Side-chain mutations in a minibinder against a Chloroflexota protein

The target is a pyridoxamine 5'-phosphate oxidase N-terminal domain-containing protein from Chloroflexota.

Target sequence: MAEMTREEVDVYLDSHGGYAVLSTIGKDGYPHAVPLGFFRSGDEVVLPVRGQRKVNIGRNPKVAVTVESGRTMKELKGVVIRGDATLVEDPAAVLELVREGARRRGTPEDQLPTTTRTGMAYVRVRPRKIASWDNTKA

Starting binder sequence: GDTPEEIQAKLKQVVLDLLAGEAPGPEELVRVAEAYGSPELLEAVRIAIEAKQNDTDNDESDRAKMVLYLWLRAN

Modelled complex:
Amino acid sequence: MAEMTREEVDVYLDSHGGYAVLSTIGKDGYPHAVPLGFFRSGDEVVLPVRGQRKVNIGRNPKVAVTVESGRTMKELKGVVIRGDATLVEDPAAVLELVREGARRRGTPEDQLPTTTRTGMAYVRVRPRKIASWDNTKA
Amino acid sequence: GDTPEEIQAKLKQVVLDLLAGEAPGPEELVRVAEAYGSPELLEAVRIAIEAKQNDTDNDESDRAKMVLYLWLRAN
Repeated sequence: MAEMTREEVDVYLDSHGGYAVLSTIGKDGYPHAVPLGFFRSGDEVVLPVRGQRKVNIGRNPKVAVTVESGRTMKELKGVVIRGDATLVEDPAAVLELVREGARRRGTPEDQLPTTTRTGMAYVRVRPRKIASWDNTKA
Repeated sequence: GDTPEEIQAKLKQVVLDLLAGEAPGPEELVRVAEAYGSPELLEAVRIAIEAKQNDTDNDESDRAKMVLYLWLRAN
């Protein structure tokens, strides 16, 4: 199973369709894993958080983000990012992330959101280690 | 009328918007899921919307998100 280069990881994350599984560490040391949307921003991935994921990250910023695809063995691709999460709660910063995510999904500039729902939060995940696989490579 | 491909694209966008946390216009998302989705998909969509509106985070909303993820994987 061939690995991806970092450039290939970035292309894959940008073209995946924008859903991932976010794994966080609970107070009892056991992982909590829930699917969420994501987008790439520079060298980081950005995901919305609330509830238990937000509490877990406030206590322990170590997370994993799994992005995978493929319906057959020959089409399997994926990335697991192990990294550190930084919580973003400031309303202006949140709005900029909402707009960036919409832009990445193809929303025209004049249709980007100008407001956000109260209490929205995101995390930025800075990668420490990236594992990847791409079965479409020769 | 929409083609099957256009219907599927609309459903996929509904699910992605819910997971992305950027789901403005929840009545439109419900209308698309009602018109074109299965009862199981519609239920997951309604639970996810309600959880976002009420800022709830519980087993029911986690299960709804898992159904949405699995639907994306299968479609």

Nothing here has been measured: all structures and effects on binding are computed predictions.

The first variant is Glu22Leu + Tyr69Phe. The binder's Glu22, in a loop, touches target Val98, forms a salt bridge with Arg105 and hydrogen-bonds to Tyr122. Its Tyr69, in helix 4, rests on target Tyr19, Val21 and Pro35 and hydrogen-bonds to Glu68. The variant scores far below the starting sequence and cannot be placed reliably on the target. Both mutations remove polar groups that had partners, so either could be responsible.

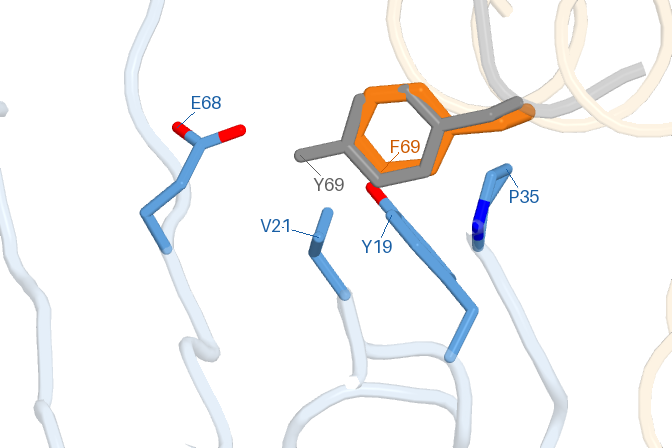
Tyr69Phe, with the old side chain in gray, the new one in orange, and target Tyr19, Val21, Pro35 and Glu68 in blue. Throughout, dashed lines are the polar contacts of just the one model drawn; some don't hold up in repeat predictions, and the text doesn't count them.

Tyr69Arg, also made from the starting sequence, exchanges that same ring beside target Glu68 for a flexible, positive side chain. Predicted binding is sharply reduced, and no dependable complex emerges. A complementary charge is apparently no substitute for the tyrosine.

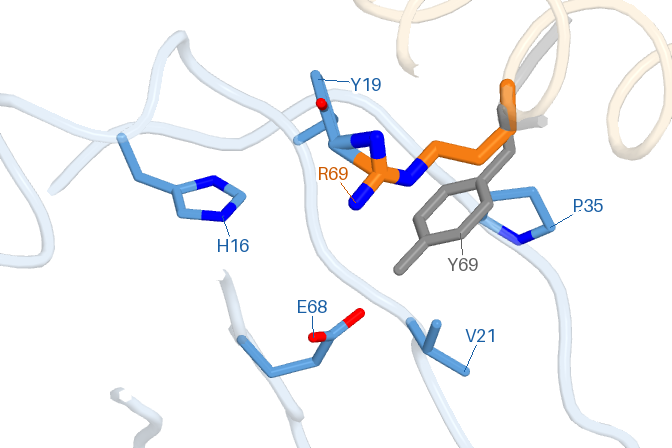
Tyr69Arg with target His16, Tyr19, Val21, Pro35 and Glu68.

Arg73Asp reverses a charge in helix 4, where the arginine lies against target Glu68, forms a salt bridge with it and hydrogen-bonds to the Gly70 backbone. This variant ranks far lower, its position on the target uncertain. Aspartate probably both forfeits those bonds and repels the glutamate.

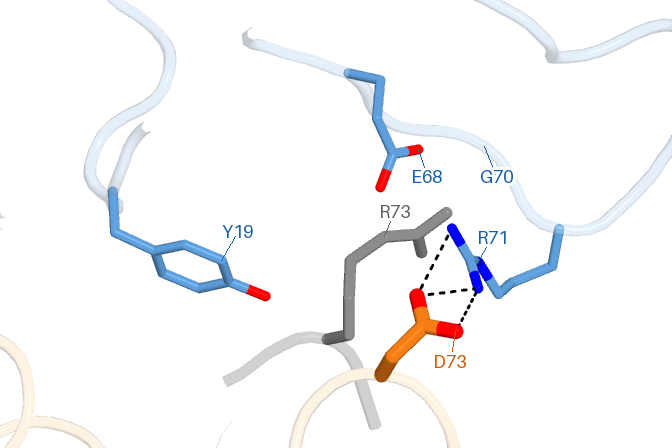
Arg73Asp with target Tyr19, Glu68, Gly70 and Arg71.

Met66Trp enlarges a helix 4 residue that touches target Pro35. It outperforms the starting design by a wide margin in silico and becomes the parent sequence. Tryptophan spreads over target Val21, Ala33, Val34 and Pro35, suggesting that its broad ring covers nonpolar strand surface that methionine leaves open. Elsewhere, binder Asp17 gains a salt bridge to target Arg105, and binder Arg73 meets target Tyr19.

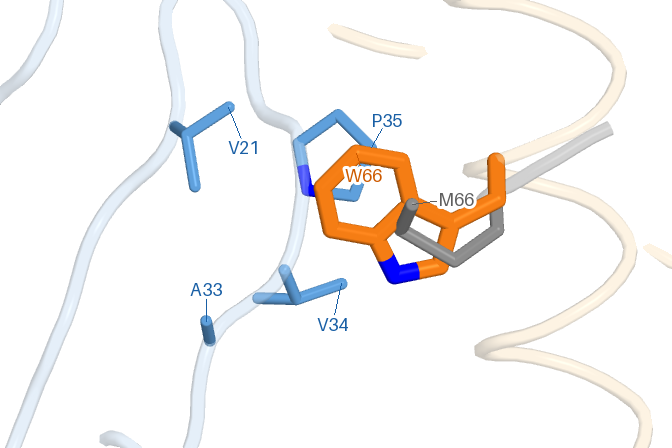
Met66Trp with target Val21, Ala33, Val34 and Pro35.

Ala74Arg alters the end of helix 4, where alanine has a backbone hydrogen bond with target Arg71. Predicted binding is essentially unchanged, and the mutation is not kept. The bond persists, as expected of one that needs no particular binder side chain. Some other contacts, including the salt bridge from binder Asp17, disappear at no evident cost.

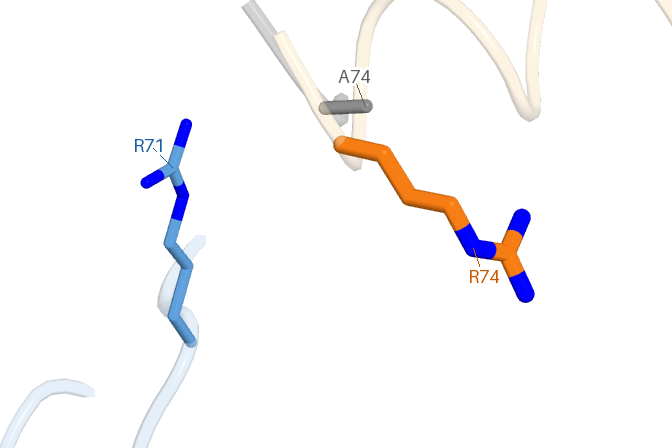
Ala74Arg with target Arg71.

Lys52Ile replaces a helix 3 lysine that leans on target Arg117. The variant ranks higher and is adopted as the parent sequence. Isoleucine keeps that contact, binder Leu19 reaches target Pro35, and binder Asp57 settles against target Arg53, moving its hydrogen bond from the backbone of Gln52 to that of Arg53. A plausible explanation is that isoleucine preserves the packing without holding a positive charge near an arginine.

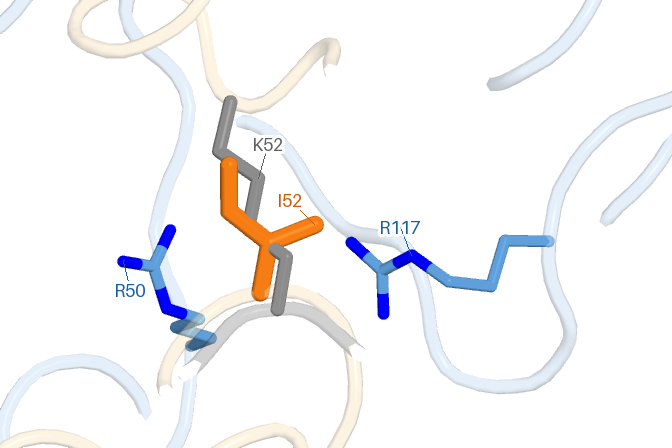
Lys52Ile with target Arg50 and Arg117.

Tyr69Arg is now made in this parent sequence, whose tyrosine still touches target Tyr19, Val21 and Pro35 and bonds to Glu68. The variant underperforms badly in silico. Arginine forms a salt bridge with Glu68 and retains Tyr19 and Pro35, but it misses Val21, and binder Arg73 loses its packing against target Glu68 and Ser69. The new ion pair seems unable to repay the lost fit of the ring.

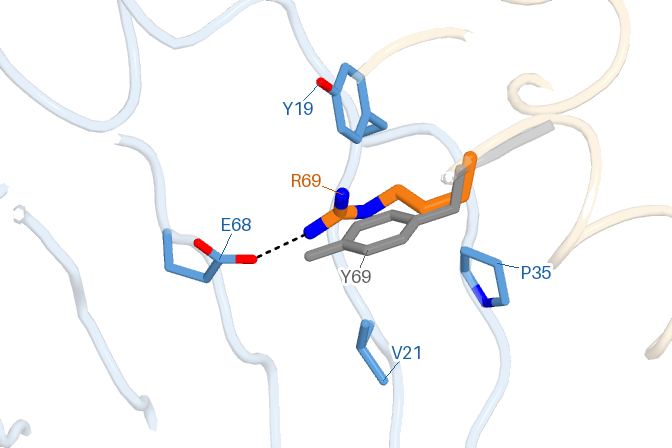
Tyr69Arg with target Tyr19, Val21, Pro35 and Glu68.

Trp66Ala removes the ring that covers target Val21, Ala33, Val34 and Pro35 and, in this parent sequence, hydrogen-bonds to the Ala33 backbone. Predicted binding is greatly reduced. Alanine only grazes Pro35, which supports the idea that covering this patch matters.

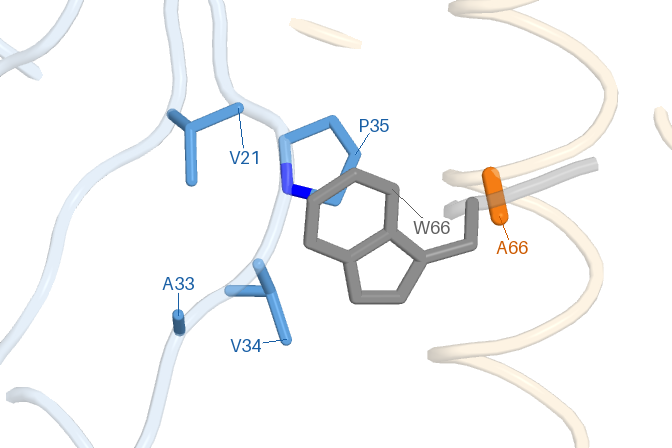
Trp66Ala with target Val21, Ala33, Val34 and Pro35.

Tyr69Phe + Arg73Ser changes both helix 4 partners of target Glu68: the tyrosine that hydrogen-bonds to it, and the arginine that pairs with it while contacting target Ser69 and Gly70. The variant scores far below the parent sequence, with no trustworthy binding arrangement. Loss of the polar grip on Glu68 is a likely cause, though the two effects cannot be separated.

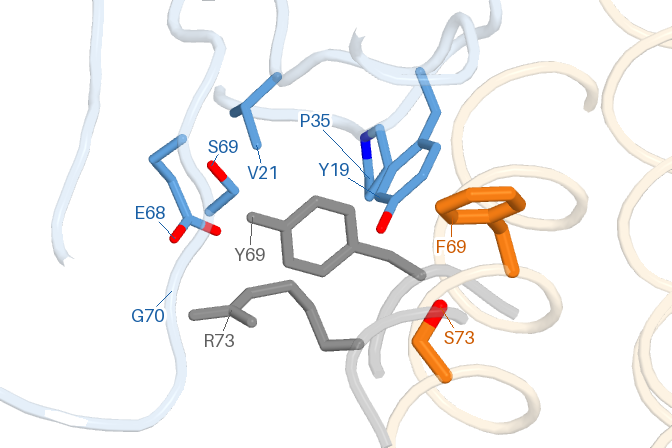
Tyr69Phe + Arg73Ser, laid onto the parent's pose, with target Tyr19, Val21, Pro35, Glu68, Ser69 and Gly70.

Tyr69Leu + Leu72Val shrinks two helix 4 residues that both lie against target Tyr19. It ranks much lower. Both new side chains still touch Tyr19, and Leu69 keeps target Pro35, but it neither reaches Val21 nor bonds to Glu68. These losses point toward position 69, without excluding a cost from the shorter valine.

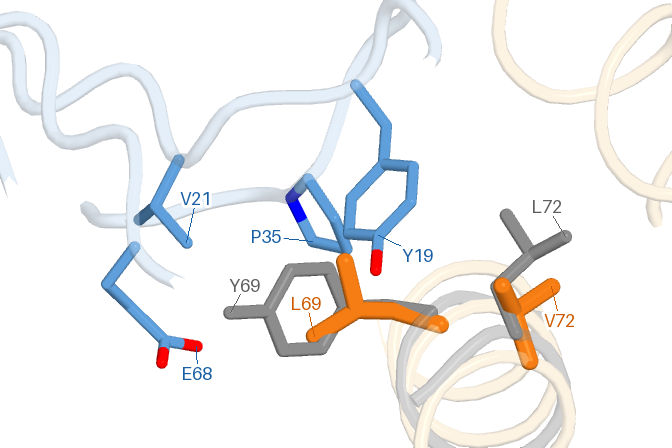
Tyr69Leu + Leu72Val with target Tyr19, Val21, Pro35 and Glu68.

Leu16Tyr puts an aromatic ring in helix 1, where leucine also touches target Tyr19. The variant scores about level with the parent sequence, which is retained. The new tyrosine lies against target Arg105 instead, perhaps trading one contact for another of similar worth.

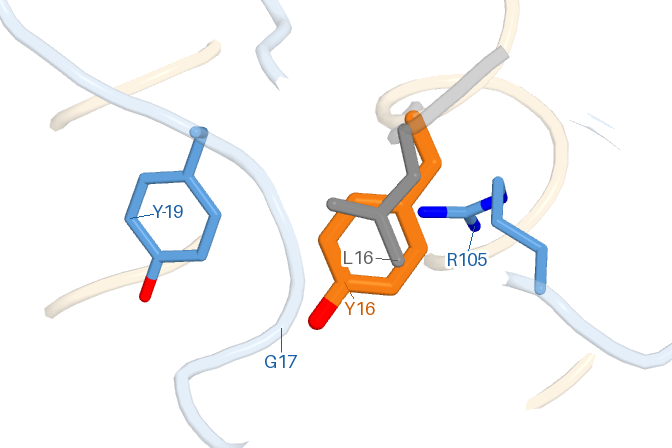
Leu16Tyr with target Gly17, Tyr19 and Arg105.

Arg73Leu substitutes a nonpolar side chain for the arginine that engages target Glu68, Ser69 and Gly70. Predicted binding is reduced. Leucine has only a backbone hydrogen bond with target Arg71, so the missing salt bridge and Gly70 bond probably account for the decline. The penalty is milder than that of aspartate in the starting sequence, consistent with leucine adding no repulsion.

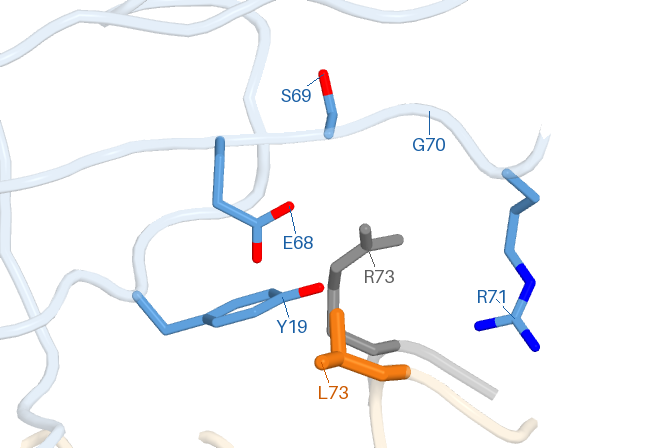
Arg73Leu with target Tyr19, Glu68, Ser69, Gly70 and Arg71.

Lys65Leu + Ala74Ile changes two sites in helix 4. The lysine rests on target Val34, Pro35 and Leu36, with its charge near Arg50 and Arg53, while the alanine has its backbone bond with target Arg71. Predicted binding is improved, and both mutations enter the parent sequence. Leu65 stays on Val34 and Pro35, whereas Ile74 merely brushes Arg71. Binder Ile52 now meets target Arg50, and binder Asp55 forms a salt bridge with target Lys54. Relief of charge repulsion at position 65 is a reasonable inference, but neither mutation is tested alone.

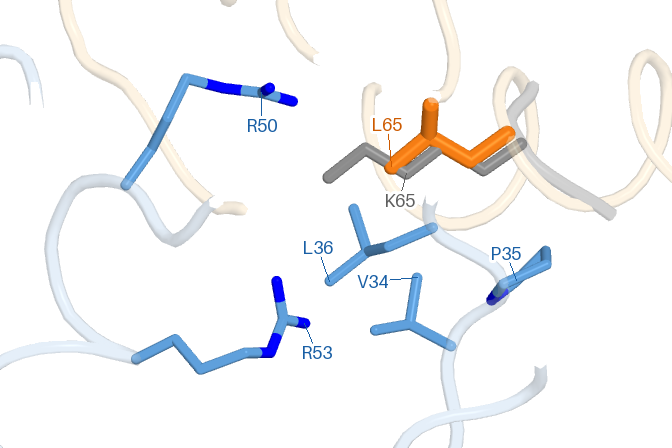
Lys65Leu with target Val34, Pro35, Leu36, Arg50 and Arg53.

Trp66Met + Ile74Ala restores two starting residues, replacing the ring on the target's nonpolar patch and the isoleucine at the edge of target Arg71. The variant underperforms the parent sequence in silico. Ala74 regains its backbone bond, but Met66 touches only target Pro35. Given the earlier single mutations at position 66, the uncovered patch is the likelier cause.

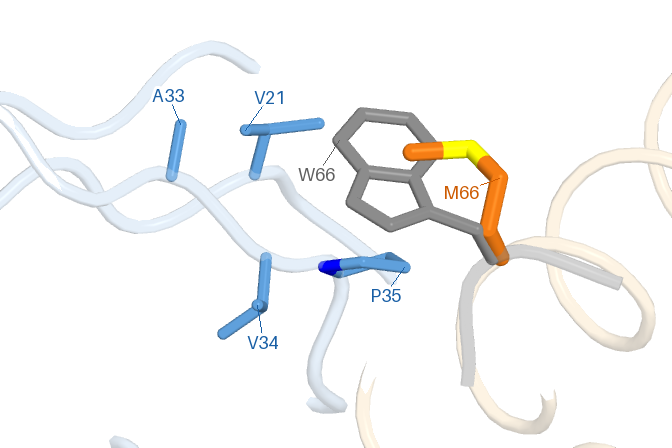
Trp66Met with target Val21, Ala33, Val34 and Pro35.

Thr56Glu + Trp66Leu combines another replacement of that ring with a change to a loop threonine, which has a backbone hydrogen bond with target Arg50. It ranks far lower. Glu56 preserves the bond, while Leu66 scarcely reaches target Pro35 and binder Tyr69 loses target Val21. Hydrophobicity without reach appears insufficient at position 66, although the glutamate may contribute to the loss.

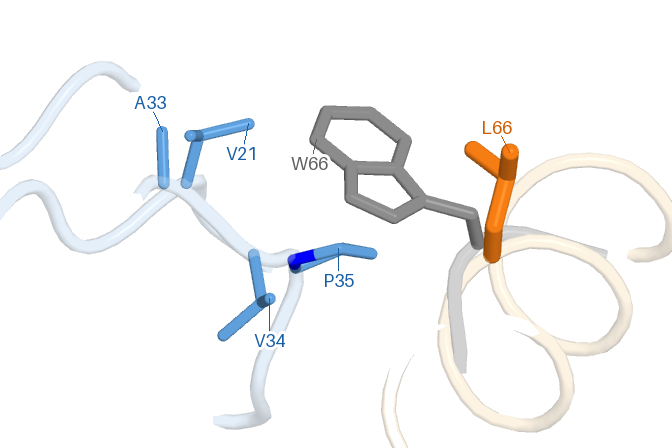
Trp66Leu with target Val21, Ala33, Val34 and Pro35.

Asp55Asn + Asp57Tyr removes two negative charges from the same binder loop. Asp55 touches target Arg50 and pairs with Lys54; Asp57 touches target Gly51 and holds Arg53 by a salt bridge and a hydrogen bond to its backbone. The variant scores far below the parent sequence. Asn55 makes only glancing contact with target Arg50 and Gly119. Tyr57 lies against target Arg50 and Arg53 and hydrogen-bonds to Arg50, but the salt bridges are gone, and binder Ile52 loses its contact with Arg50 and its backbone bond with target Arg117. This basic region probably needs acidic partners, though each mutation's share is unknown.

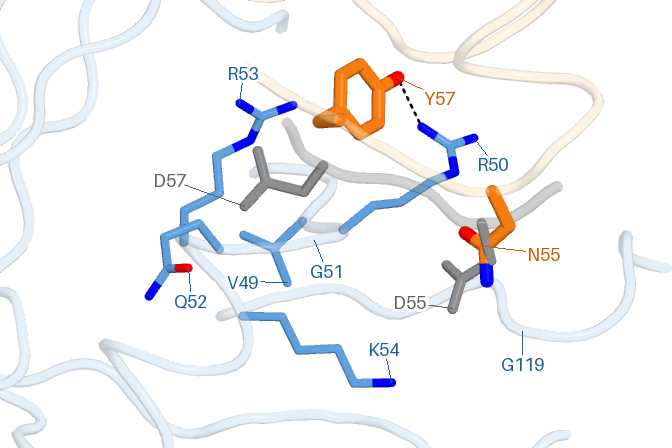
Asp55Asn + Asp57Tyr with target Arg50, Gly51, Arg53, Lys54 and Gly119.

The best design overall carries Lys52Ile + Lys65Leu + Met66Trp + Ala74Ile. It ranks far higher than the starting sequence, and its interface is predicted with confidence.

Final binder sequence: GDTPEEIQAKLKQVVLDLLAGEAPGPEELVRVAEAYGSPELLEAVRIAIEAIQNDTDNDESDRALWVLYLWLRIN

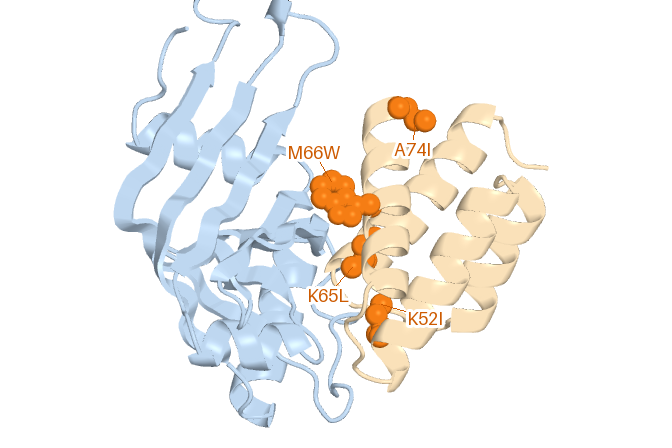
The whole final complex, with the target in pale blue, the binder in pale orange and the side chains that differ from the start as orange spheres.

The predictions favor a binder whose helix 4 covers the target's nonpolar strands and satisfies the neighboring Glu68. That means tryptophan at position 66 over target Val21 and Ala33 to Pro35, tyrosine at 69 for both ring packing and a hydrogen bond, and arginine at 73 for the salt bridge. Toward the target's basic Arg50, Arg53, Lys54 and Arg117, they favor aspartates at binder positions 55 and 57, tested only together, and a nonpolar residue in place of lysine at 52 and probably 65. In the final model, binder Leu19 and Leu72 add packing, and binder Glu22 and Asp62 add salt bridges, but none is mutated alone. Binder positions 16 and 74 appear more tolerant. The changes to avoid are a smaller side chain at 66, replacement of the tyrosine at 69, loss or reversal of the charge at 73, and neutralization of the acidic loop.